The starting design was an antibody Fv directed against the catalytic chain of ferredoxin-thioredoxin reductase, and it sat on a surface made mostly of loops. All structures and outcomes described here were predicted by computer, and none was measured.

Target sequence: MRKFSETYAKNTDTYFCADLSITAVVIEGLAKHKDELGAPLCPCRHYEDKKAEVAAAYWNCPCVPMRERKECHCMLFLTPENDFAGDKQEISAEEIRSTTNQYV

Starting design: VH: QVQLVESGGGVVQPGRSLRLSCAASGFTLYDANMHWVRQAPGKGLEWVAVIMAGSTLTYSVDSVKGRFTISRDNSKNTLFLQMNSLRAEDTAVYYCAKIKFRKRRPEGEAVWGQGTTVTVSS VL: QSVLTQPPSVSAAPGQKVTISCSGSSSNIGIFGASWYQQLPGTAPKLLIYDSSERASGIPDRFSGSKSGTSTTLGITGLQTGDEADYYCGTLDVSLRQVVFGGGTKLTVL

Structure prediction before any mutation:
């Protein structure tokens, strides 16, 4: 999911959040959903039936709102004008692991 | 030169609806993040909602979610706040604003409207 | 309680200096810094400082801002009676996905 997110941000002229820890958590959530459900269902929403939502595909990343209107409610892909946007379109695997490692 | 003018405030009963308008001049609303901020009598500023530049993406404060909707009409260069299911605690002066938070490349100046007063009472 | 904490009031004599603090967290001021607003009685807020330390257009250099960790400070030197107003800090909060303001500080010039 990391490489996909970097490529998609560059192709759509969007940026990761000013806080890359948000980016890291969302990327990990997408990867987890891809492994568990077979598709990268948006990790920032509550679903009554995740398998049904995967089949409907509306909220599979990049979701319909993002593809059609550049609306990412997870703050993964932000337009340059969005005040939450950072200046990066890249995040390393180490940055993701160091941010999302909750074990002490 | 750059100006925001709110209208549509008034006195309404609880549970009723009201729509605020904010007419912009000197800049294009679509190119800016546009906000509503309110101030109850004798109280501080409370942010209400934003509609993001170049999109229909919005954020709002939890107390108004499901009741208030921010929108804009690009052909009229006008921002709106639709307020449904009004409560006494929504009583405030409502400002529309272009708010400047971060140092950015050439971006327009911050501007606030004069405000429009909403009173929700029996 | 406001997400951002400001003292409720400050006062000083004309010609003196005051500072107004604004305390936040790692989810707001720690990332974004803050903006500062002046609200004169009966008027809309006016931007003084943005991005913690940048003066808005037309704001005299006796107004200054700084950031330290999760806090920001507005400084006002050469106080004038016309500076008597309410002062607010405001910023973005990434956890709430919202804009947040402090509770405001009433400046009295005695």
């Amino acid at each position: 999911m990391r490489k996909f997110s970097e490529t998609y941000a560059k192709n759509t002229d969007t940026y990761f959040c000013a806080d890359l820890s948000i980016t890291a958590v969302v990327i990990e959530g997408l990867a987890k959903h891809k492994d568990e459900l077979g598709a990268p269902l948006c990790p920032c929403r509550h679903y009554e039936d995740k398998k049904a939502e995967v089949a409907a595909a509306y909220w599979n990343c990049p979701c319909v709102p993002m593809r059609e209107r550049k609306e990412c409610h997870c703050m993964l892909f932000l337009t340059p004008e969005n005040d939450f946007a950072g200046d990066k379109q890249e995040i390393s695997a180490e940055e993701i692991r160091s941010t999302t490692n909750q074990y002490v | 030169q750059v100006q925001l003018v709110e209208s549509g405030g008034g006195v309404v009963q609880p549970g009723r609806s009201l729509r605020l308008s904010c007419a912009a001049s000197g800049f294009t609303l679509y190119d800016a993040n546009m906000h509503w901020v309110r101030q109850a009598p004798g109280k501080g500023l409370e942010w209400v909602a934003v509609i993001m530049a170049g999109s229909t993406l919005t954020y709002s404060v939890d107390s108004v979610k499901g009741r208030f909707t921010i929108s804009r009409d690009n052909s009229k260069n006008t921002l709106f706040l639709q307020m449904n299911s009004l409560r006494a605690e929504d009583t405030a002066v409502y400002y529309c604003a272009k708010i400047k938070f971060r140092k950015r490349r050439p971006e327009g100046e911050a501007v606030w409207g004069q405000g429009t007063t909403v009173t929700v009472s029996s | 309680q406001s997400v951002l904490t400001q003292p409720p009031s400050v006062s000083a004599a004309p010609g003196q200096k005051v500072t107004i603090s604004c305390s936040g967290s790692s989810s707001n001021i720690g990332i974004f810094g803050a903006s500062w607003y002046q609200q004169l009685p009966g008027t809309a807020p006016k931007l003084l400082i943005y991005d913690s330390s940048e003066r808005a257009s037309g704001i005299p250099d006796r107004f200054s801002g700084s950031k330290s960790g999760t806090s920001t400070t507005l400084g006002i030197t050469g106080l004038q009676t016309g500076d008597e107003a309410d002062y607010y800090c405001g910023t973005l909060d990434v956890s709430l996905r919202q804009v947040v303001f402090g509770g405001g500080t009433k400046l009295t010039v005695l």

Residues are numbered sequentially along each chain, with antibody residues marked heavy or light. Heavy N33 in CDR-H1 and heavy R102 and R104 in CDR-H3 hydrogen bonded to the target loop running from P80 to A85, largely through its backbone. CDR-H2 lay against the same loop and reached target E71 and H73. The light chain supplied mostly nonpolar contacts, with light I31, F32, L92 and V94 covering a patch that included target A18, D19, I22, M75 and F84. Each variant was compared with the reference, the best design up to that point.

The predicted outcome of light I31Y for engagement of the target was a loss. The isoleucine, in CDR-L1, had rested against target A18 and D19. Tyrosine kept both contacts and added a hydrogen bond to D19, but light V94 lost touch with target I22. The larger ring may have gained its bond at the expense of nearby packing.

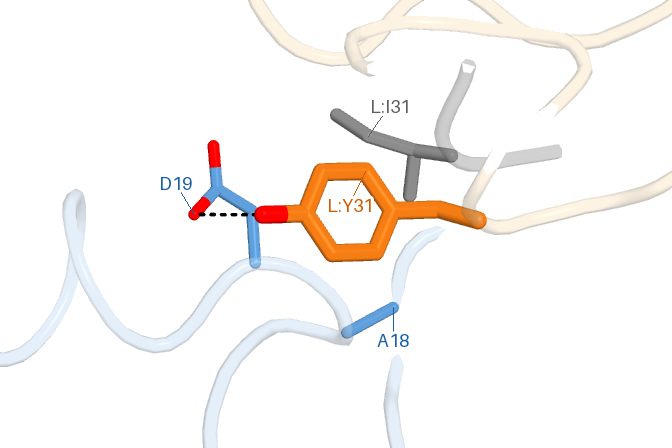
Light I31Y is shown beside target A18 and D19, with the old side chain gray, the new one orange and the target residues blue. Each close-up shows one of several predicted models, with close polar atoms joined by dashes; some don't hold up in repeat predictions, and the text doesn't count them.

Modeling suggested that, with heavy D31N/S55T/R104K, the antibody retained about the same affinity. Heavy position 31 made no steady contact in either form, and heavy position 55 stayed at the fringe near target R69. The lysine gave up the arginine's hydrogen bond to the target P80 backbone and only grazed A85, G86 and D87. The edits were not kept.

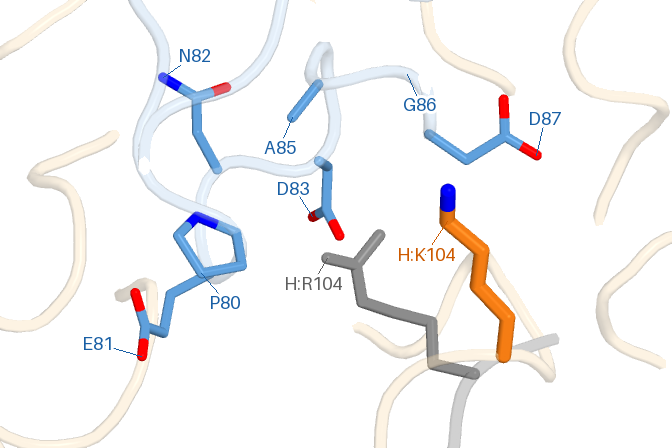
Heavy R104K is shown with the target loop between P80 and D87.

Predicted binding by the heavy F101L variant resembled that of the reference. Both side chains at this CDR-H3 position merely brushed target D83, although neighboring heavy R102 gained packing against that residue. The aromatic ring appeared dispensable in this setting, and the reference was unchanged.

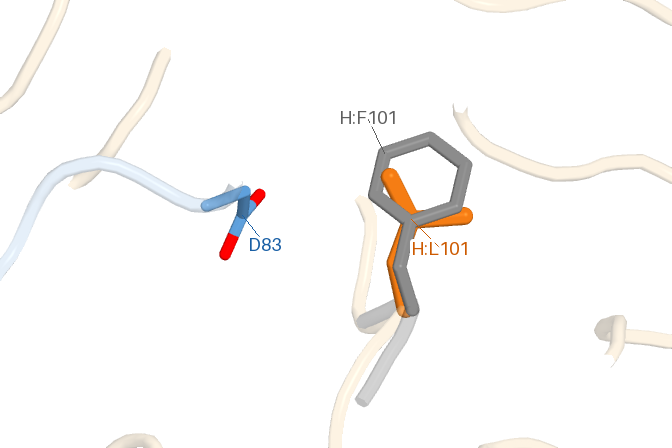
Heavy F101L is shown beside target D83.

Heavy R102W with light I31M/V94F was predicted to reduce affinity greatly. The variant could not be placed reliably on the target, so only the old contacts offered clues. Tryptophan removed an arginine that had bonded to the backbone of target D83 and A85, while phenylalanine added bulk where light V94 had met target I22, M75 and F84. Either change, or the methionine beside target A18 and D19, could have contributed.

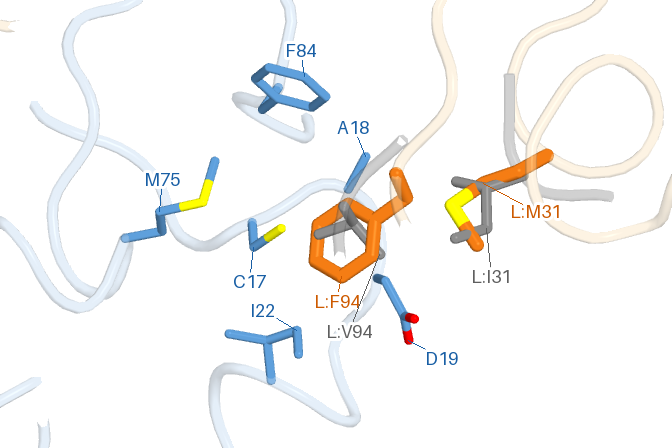
Light I31M/V94F is shown with target A18, D19, I22, M75 and F84.

The computed outcome of heavy A53S/L57V with light V94N was a large loss, and the binding arrangement was uncertain. All three original residues had provided packing: heavy A53 against target E81, heavy L57 against target E71 and H73, and light V94 against the nonpolar patch. Making such side chains shorter or more polar could have weakened their fit, but the effects could not be separated.

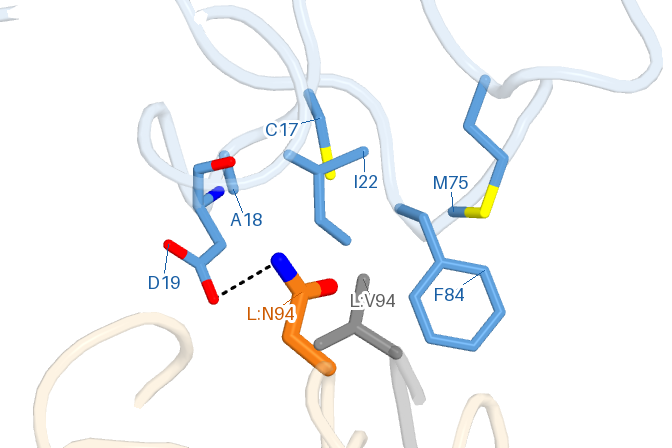
Light V94N is shown with target D19, I22, M75 and F84.

Modeling suggested that, with heavy N33V/R104K and light F32Y, the antibody lost much of its affinity. No dependable complex emerged. Valine could not supply the side-chain hydrogen bonds that heavy N33 had made to target E81 and D83, and tyrosine added a hydroxyl to a ring that had lain against target A18 and F84. Heavy R104K had been tolerated in other company, which cast suspicion on the other two edits without isolating either.

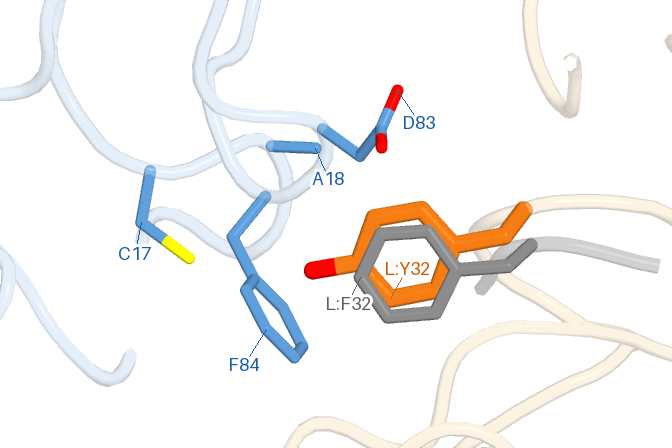
Light F32Y is shown with target C17, A18, D83 and F84.

Predicted binding by the heavy S55T variant was similar to that of the reference. The serine, in CDR-H2, had skimmed target R69 and E71, and the threonine skimmed R69 and K70. With so little contact, an extra methyl group apparently mattered little, and the edit was set aside.

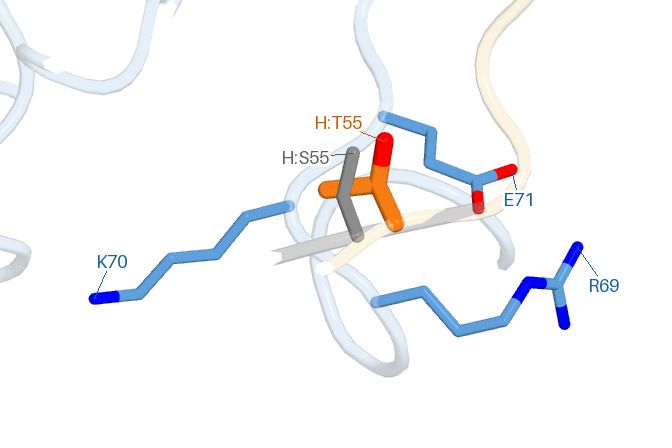
Heavy S55T is shown near target R69, K70 and E71.

Heavy F101Y was predicted to reduce affinity relative to the reference. The phenylalanine had made only glancing contact with target D83, yet adding a hydroxyl left the antibody's placement in doubt. The contacts did not explain why tyrosine was harmful where leucine had been tolerated.

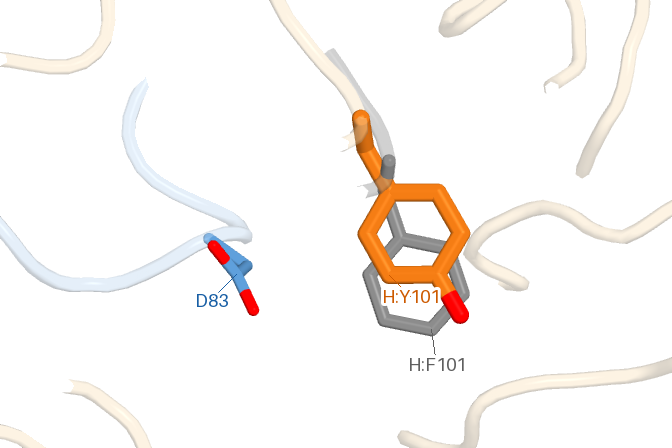
Heavy F101Y is shown beside target D83.

The predicted outcome of light V94A was an improvement. The valine, in CDR-L3, had touched target I22, M75 and F84, whereas alanine lay against D19 and F84. The heavy chain adjusted too: heavy L57 gained contact with target C72, heavy Y59 moved from target F84 to H73 and M75, and heavy N33 lost its bond to the target E81 backbone. A smaller side chain may therefore have let the whole Fv settle differently. This variant became the reference.

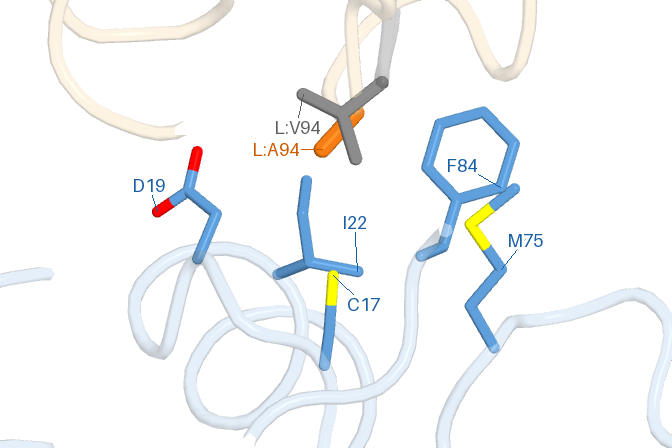
Light V94A is shown with target D19, I22, M75 and F84.

Modeling suggested that, with heavy N33D/R104K/R105H, the antibody gained affinity. In the reference, heavy R104 had bonded to the backbone of target A85, and heavy R105 to that of P80. The lysine now reached the backbone of target P80, N82 and A85, a good match between an ammonium group and a loop's carbonyl oxygens. The histidine lay against target E81 and bonded to its backbone. Heavy L57 and R102 gained packing against target E71 and D83, respectively, while heavy M52 drew away from target N82.

Heavy D33, however, traded a hydrogen bond with target D83 for a close approach of two negative charges. The net gain thus did not show that every edit helped. All three were carried forward in the new reference.

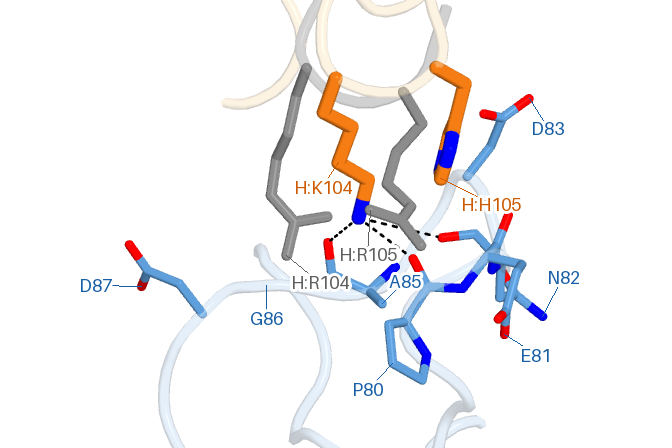
Heavy R104K/R105H is shown with target P80, E81, N82, D83 and A85.

Predicted binding by the heavy S55E variant trailed that of the reference. The serine had by now come to rest against target E71. Glutamate kept that contact but brought two carboxylates together, and their repulsion was a likely cause of the loss. Heavy Y59 also lost its packing against target H73, and new contacts between light R97 and target C74 did not compensate.

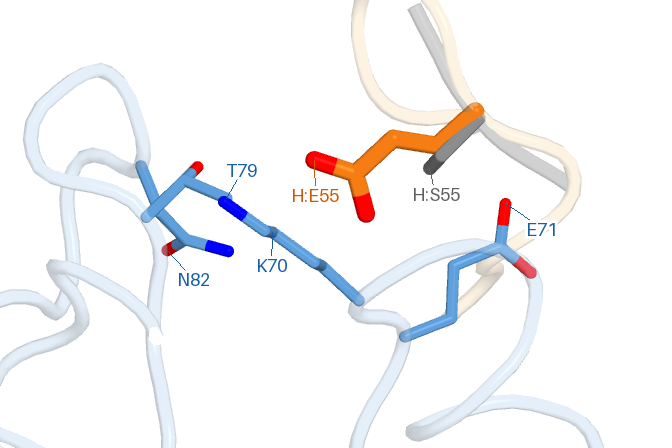
Heavy S55E is shown with target K70, E71, T79 and N82.

Light A94V, which restored the original residue, was predicted to reduce affinity sharply. In the current reference, alanine had touched target D19 and I22. Valine touched I22 and F84 instead, and heavy Y59 lost the packing against target H73 that had first appeared with alanine. This supported the inference that a small residue here helped seat the heavy chain.

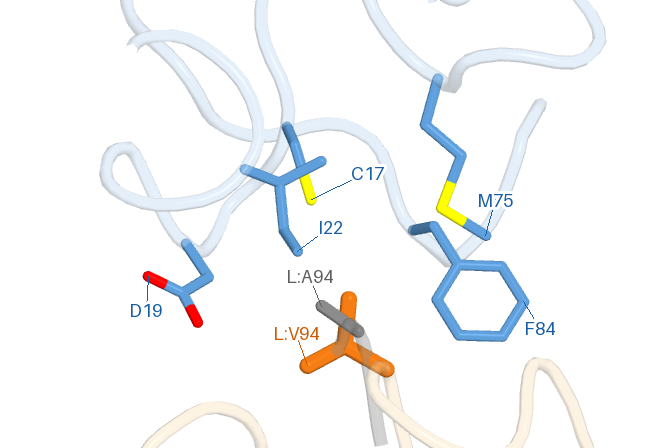
Light A94V is shown with target D19, I22, M75 and F84.

The computed outcome of heavy S55N/K104L with light S27Y was a large loss. Heavy N55 still lay against target E71, and light Y27, like the serine before it, scarcely reached target D19. The clearest change was at heavy position 104, where leucine had no side-chain donor to replace the lysine's bonds to target P80, N82 and A85. Heavy D33 gained a bond to the target D83 backbone, but packing was lost at target I22, H73 and D83. Removal of the lysine was a plausible cause, though it was not tested alone.

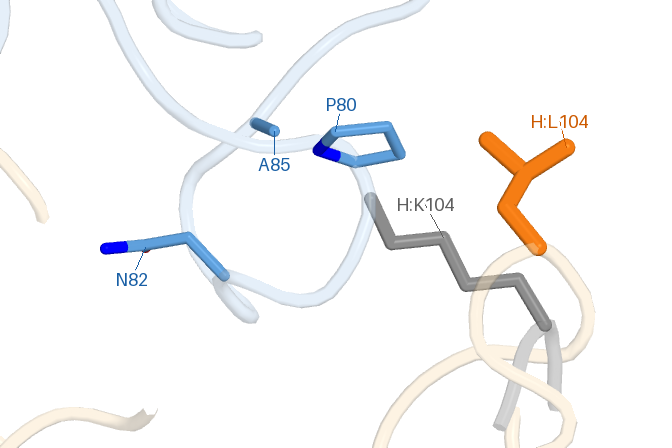
Heavy K104L is shown with target P80, N82 and A85.

Modeling suggested that heavy M52F gave the antibody greater affinity. The methionine, in CDR-H2, had been only just in reach of target N82, whereas phenylalanine packed against both N82 and F84. Its broad, rigid ring probably filled this space better. Heavy Y59 also regained target F84, heavy K100 met target D83, and heavy S55 exchanged packing for a hydrogen bond with target E71. This variant became the reference.

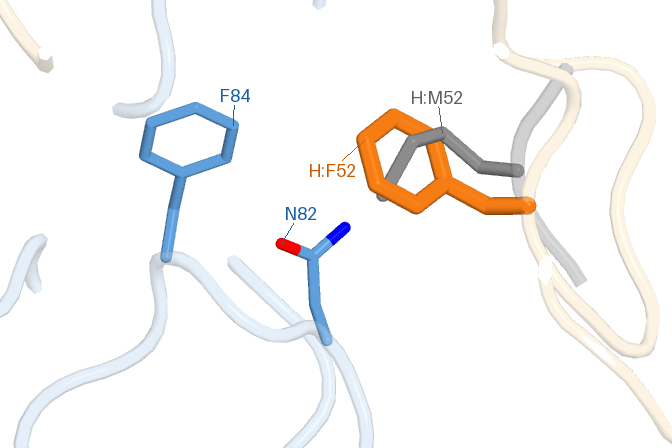
Heavy M52F is shown beside target N82 and F84.

Predicted binding by the heavy S55T variant fell short of that of this reference. Threonine bonded to the target R69 backbone in place of the serine's bond to E71. Light R97 gained a bond to the target H73 backbone, but heavy K100 lost its packing against target D83. The once neutral edit had become costly, perhaps because the serine now had a specific interaction to lose.

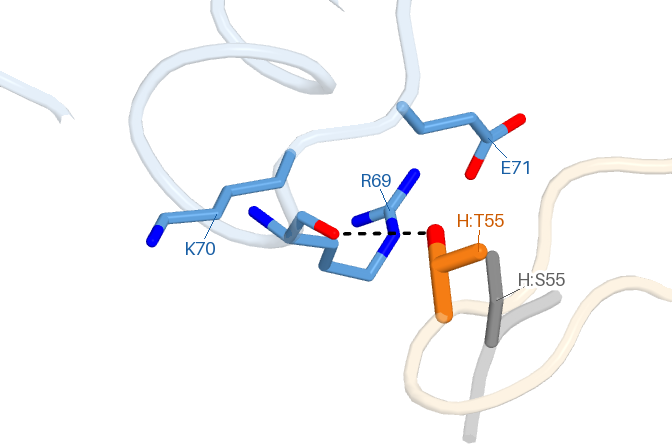
Heavy S55T is shown with target R69, K70 and E71.

Heavy F101L, in this background, was predicted to reduce affinity greatly. The backbone of heavy F101 had been hydrogen bonded to target D83, but with leucine only a faint contact remained. Heavy K100 and R102 both lost packing against target D83, and heavy S55 lost its bond to target E71. Leucine has the same backbone groups, so the ring probably acted indirectly, supporting a CDR-H3 shape on which the starting design had not depended.

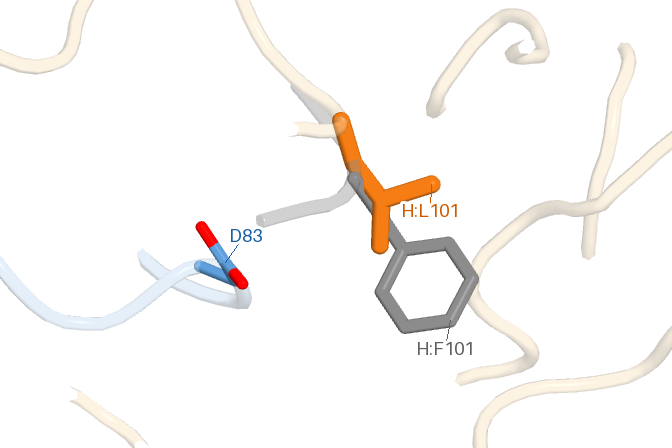
Heavy F101L is shown next to target D83.

The predicted outcome of heavy K104Q/H105N with light L92Y was a large loss, with no trustworthy placement of the antibody. Heavy K104 had bonded to the target A85 backbone, heavy H105 had both packed against and bonded to target E81, N82 and D83, and light L92 had rested on target D83 and F84. The amides may have been poor substitutes for a charge and a ring, or the tyrosine too bulky, but no single edit could be blamed.

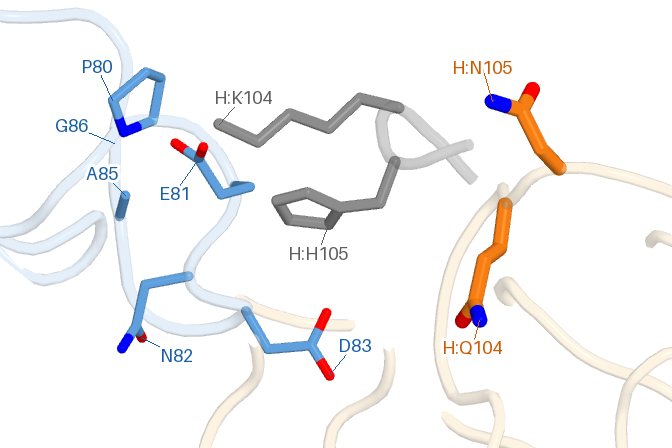
Heavy K104Q/H105N is shown laid onto the reference's pose, with target P80, E81, N82, D83, A85 and G86.

The best design overall carried heavy N33D/M52F/R104K/R105H and light V94A. It was predicted to bind far better than the starting design, and its interface was modeled with confidence.

Final design: VH: QVQLVESGGGVVQPGRSLRLSCAASGFTLYDADMHWVRQAPGKGLEWVAVIFAGSTLTYSVDSVKGRFTISRDNSKNTLFLQMNSLRAEDTAVYYCAKIKFRKKHPEGEAVWGQGTTVTVSS VL: QSVLTQPPSVSAAPGQKVTISCSGSSSNIGIFGASWYQQLPGTAPKLLIYDSSERASGIPDRFSGSKSGTSTTLGITGLQTGDEADYYCGTLDASLRQVVFGGGTKLTVL

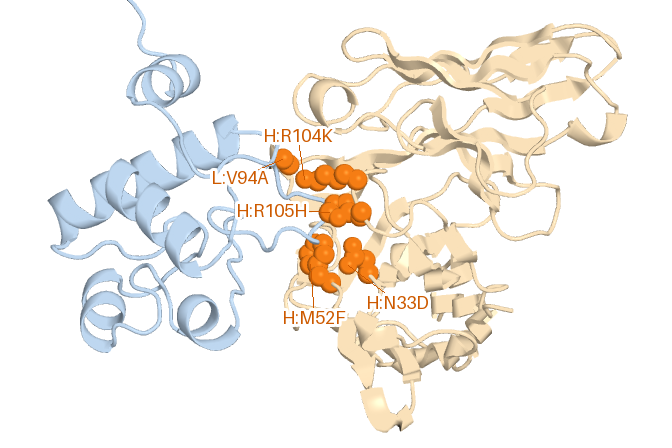
The final complex is shown with the target pale blue, the antibody pale orange and the side chains that differ from the start as orange spheres.

Taken together, the predictions favored a binder that gripped the target loop from P80 to A85 with hydrogen bond donors. Heavy K100, R102, K104 and H105 all engaged its backbone, and heavy K100 also formed a salt bridge with target D83. Phenylalanine was preferred at heavy position 101 once that grip had formed. Target F84 was best served by nonpolar and aromatic neighbors, namely heavy F52 and Y59 and light F32 and L92, with a small alanine at light position 94. At the edges, heavy S55 and T56 offered hydroxyl-bearing residues to target E71, and light I31 covered target A18 and D19.

The predictions disfavored extra bulk at light position 94, tyrosine at light position 31 or heavy position 101, and glutamate or threonine at heavy position 55 once it engaged target E71. Combinations that stripped basic residues from heavy position 102 or 104 also fared poorly. Heavy D33, close to target D83, was tolerated within a favorable combination, but nothing showed that its charge was wanted there.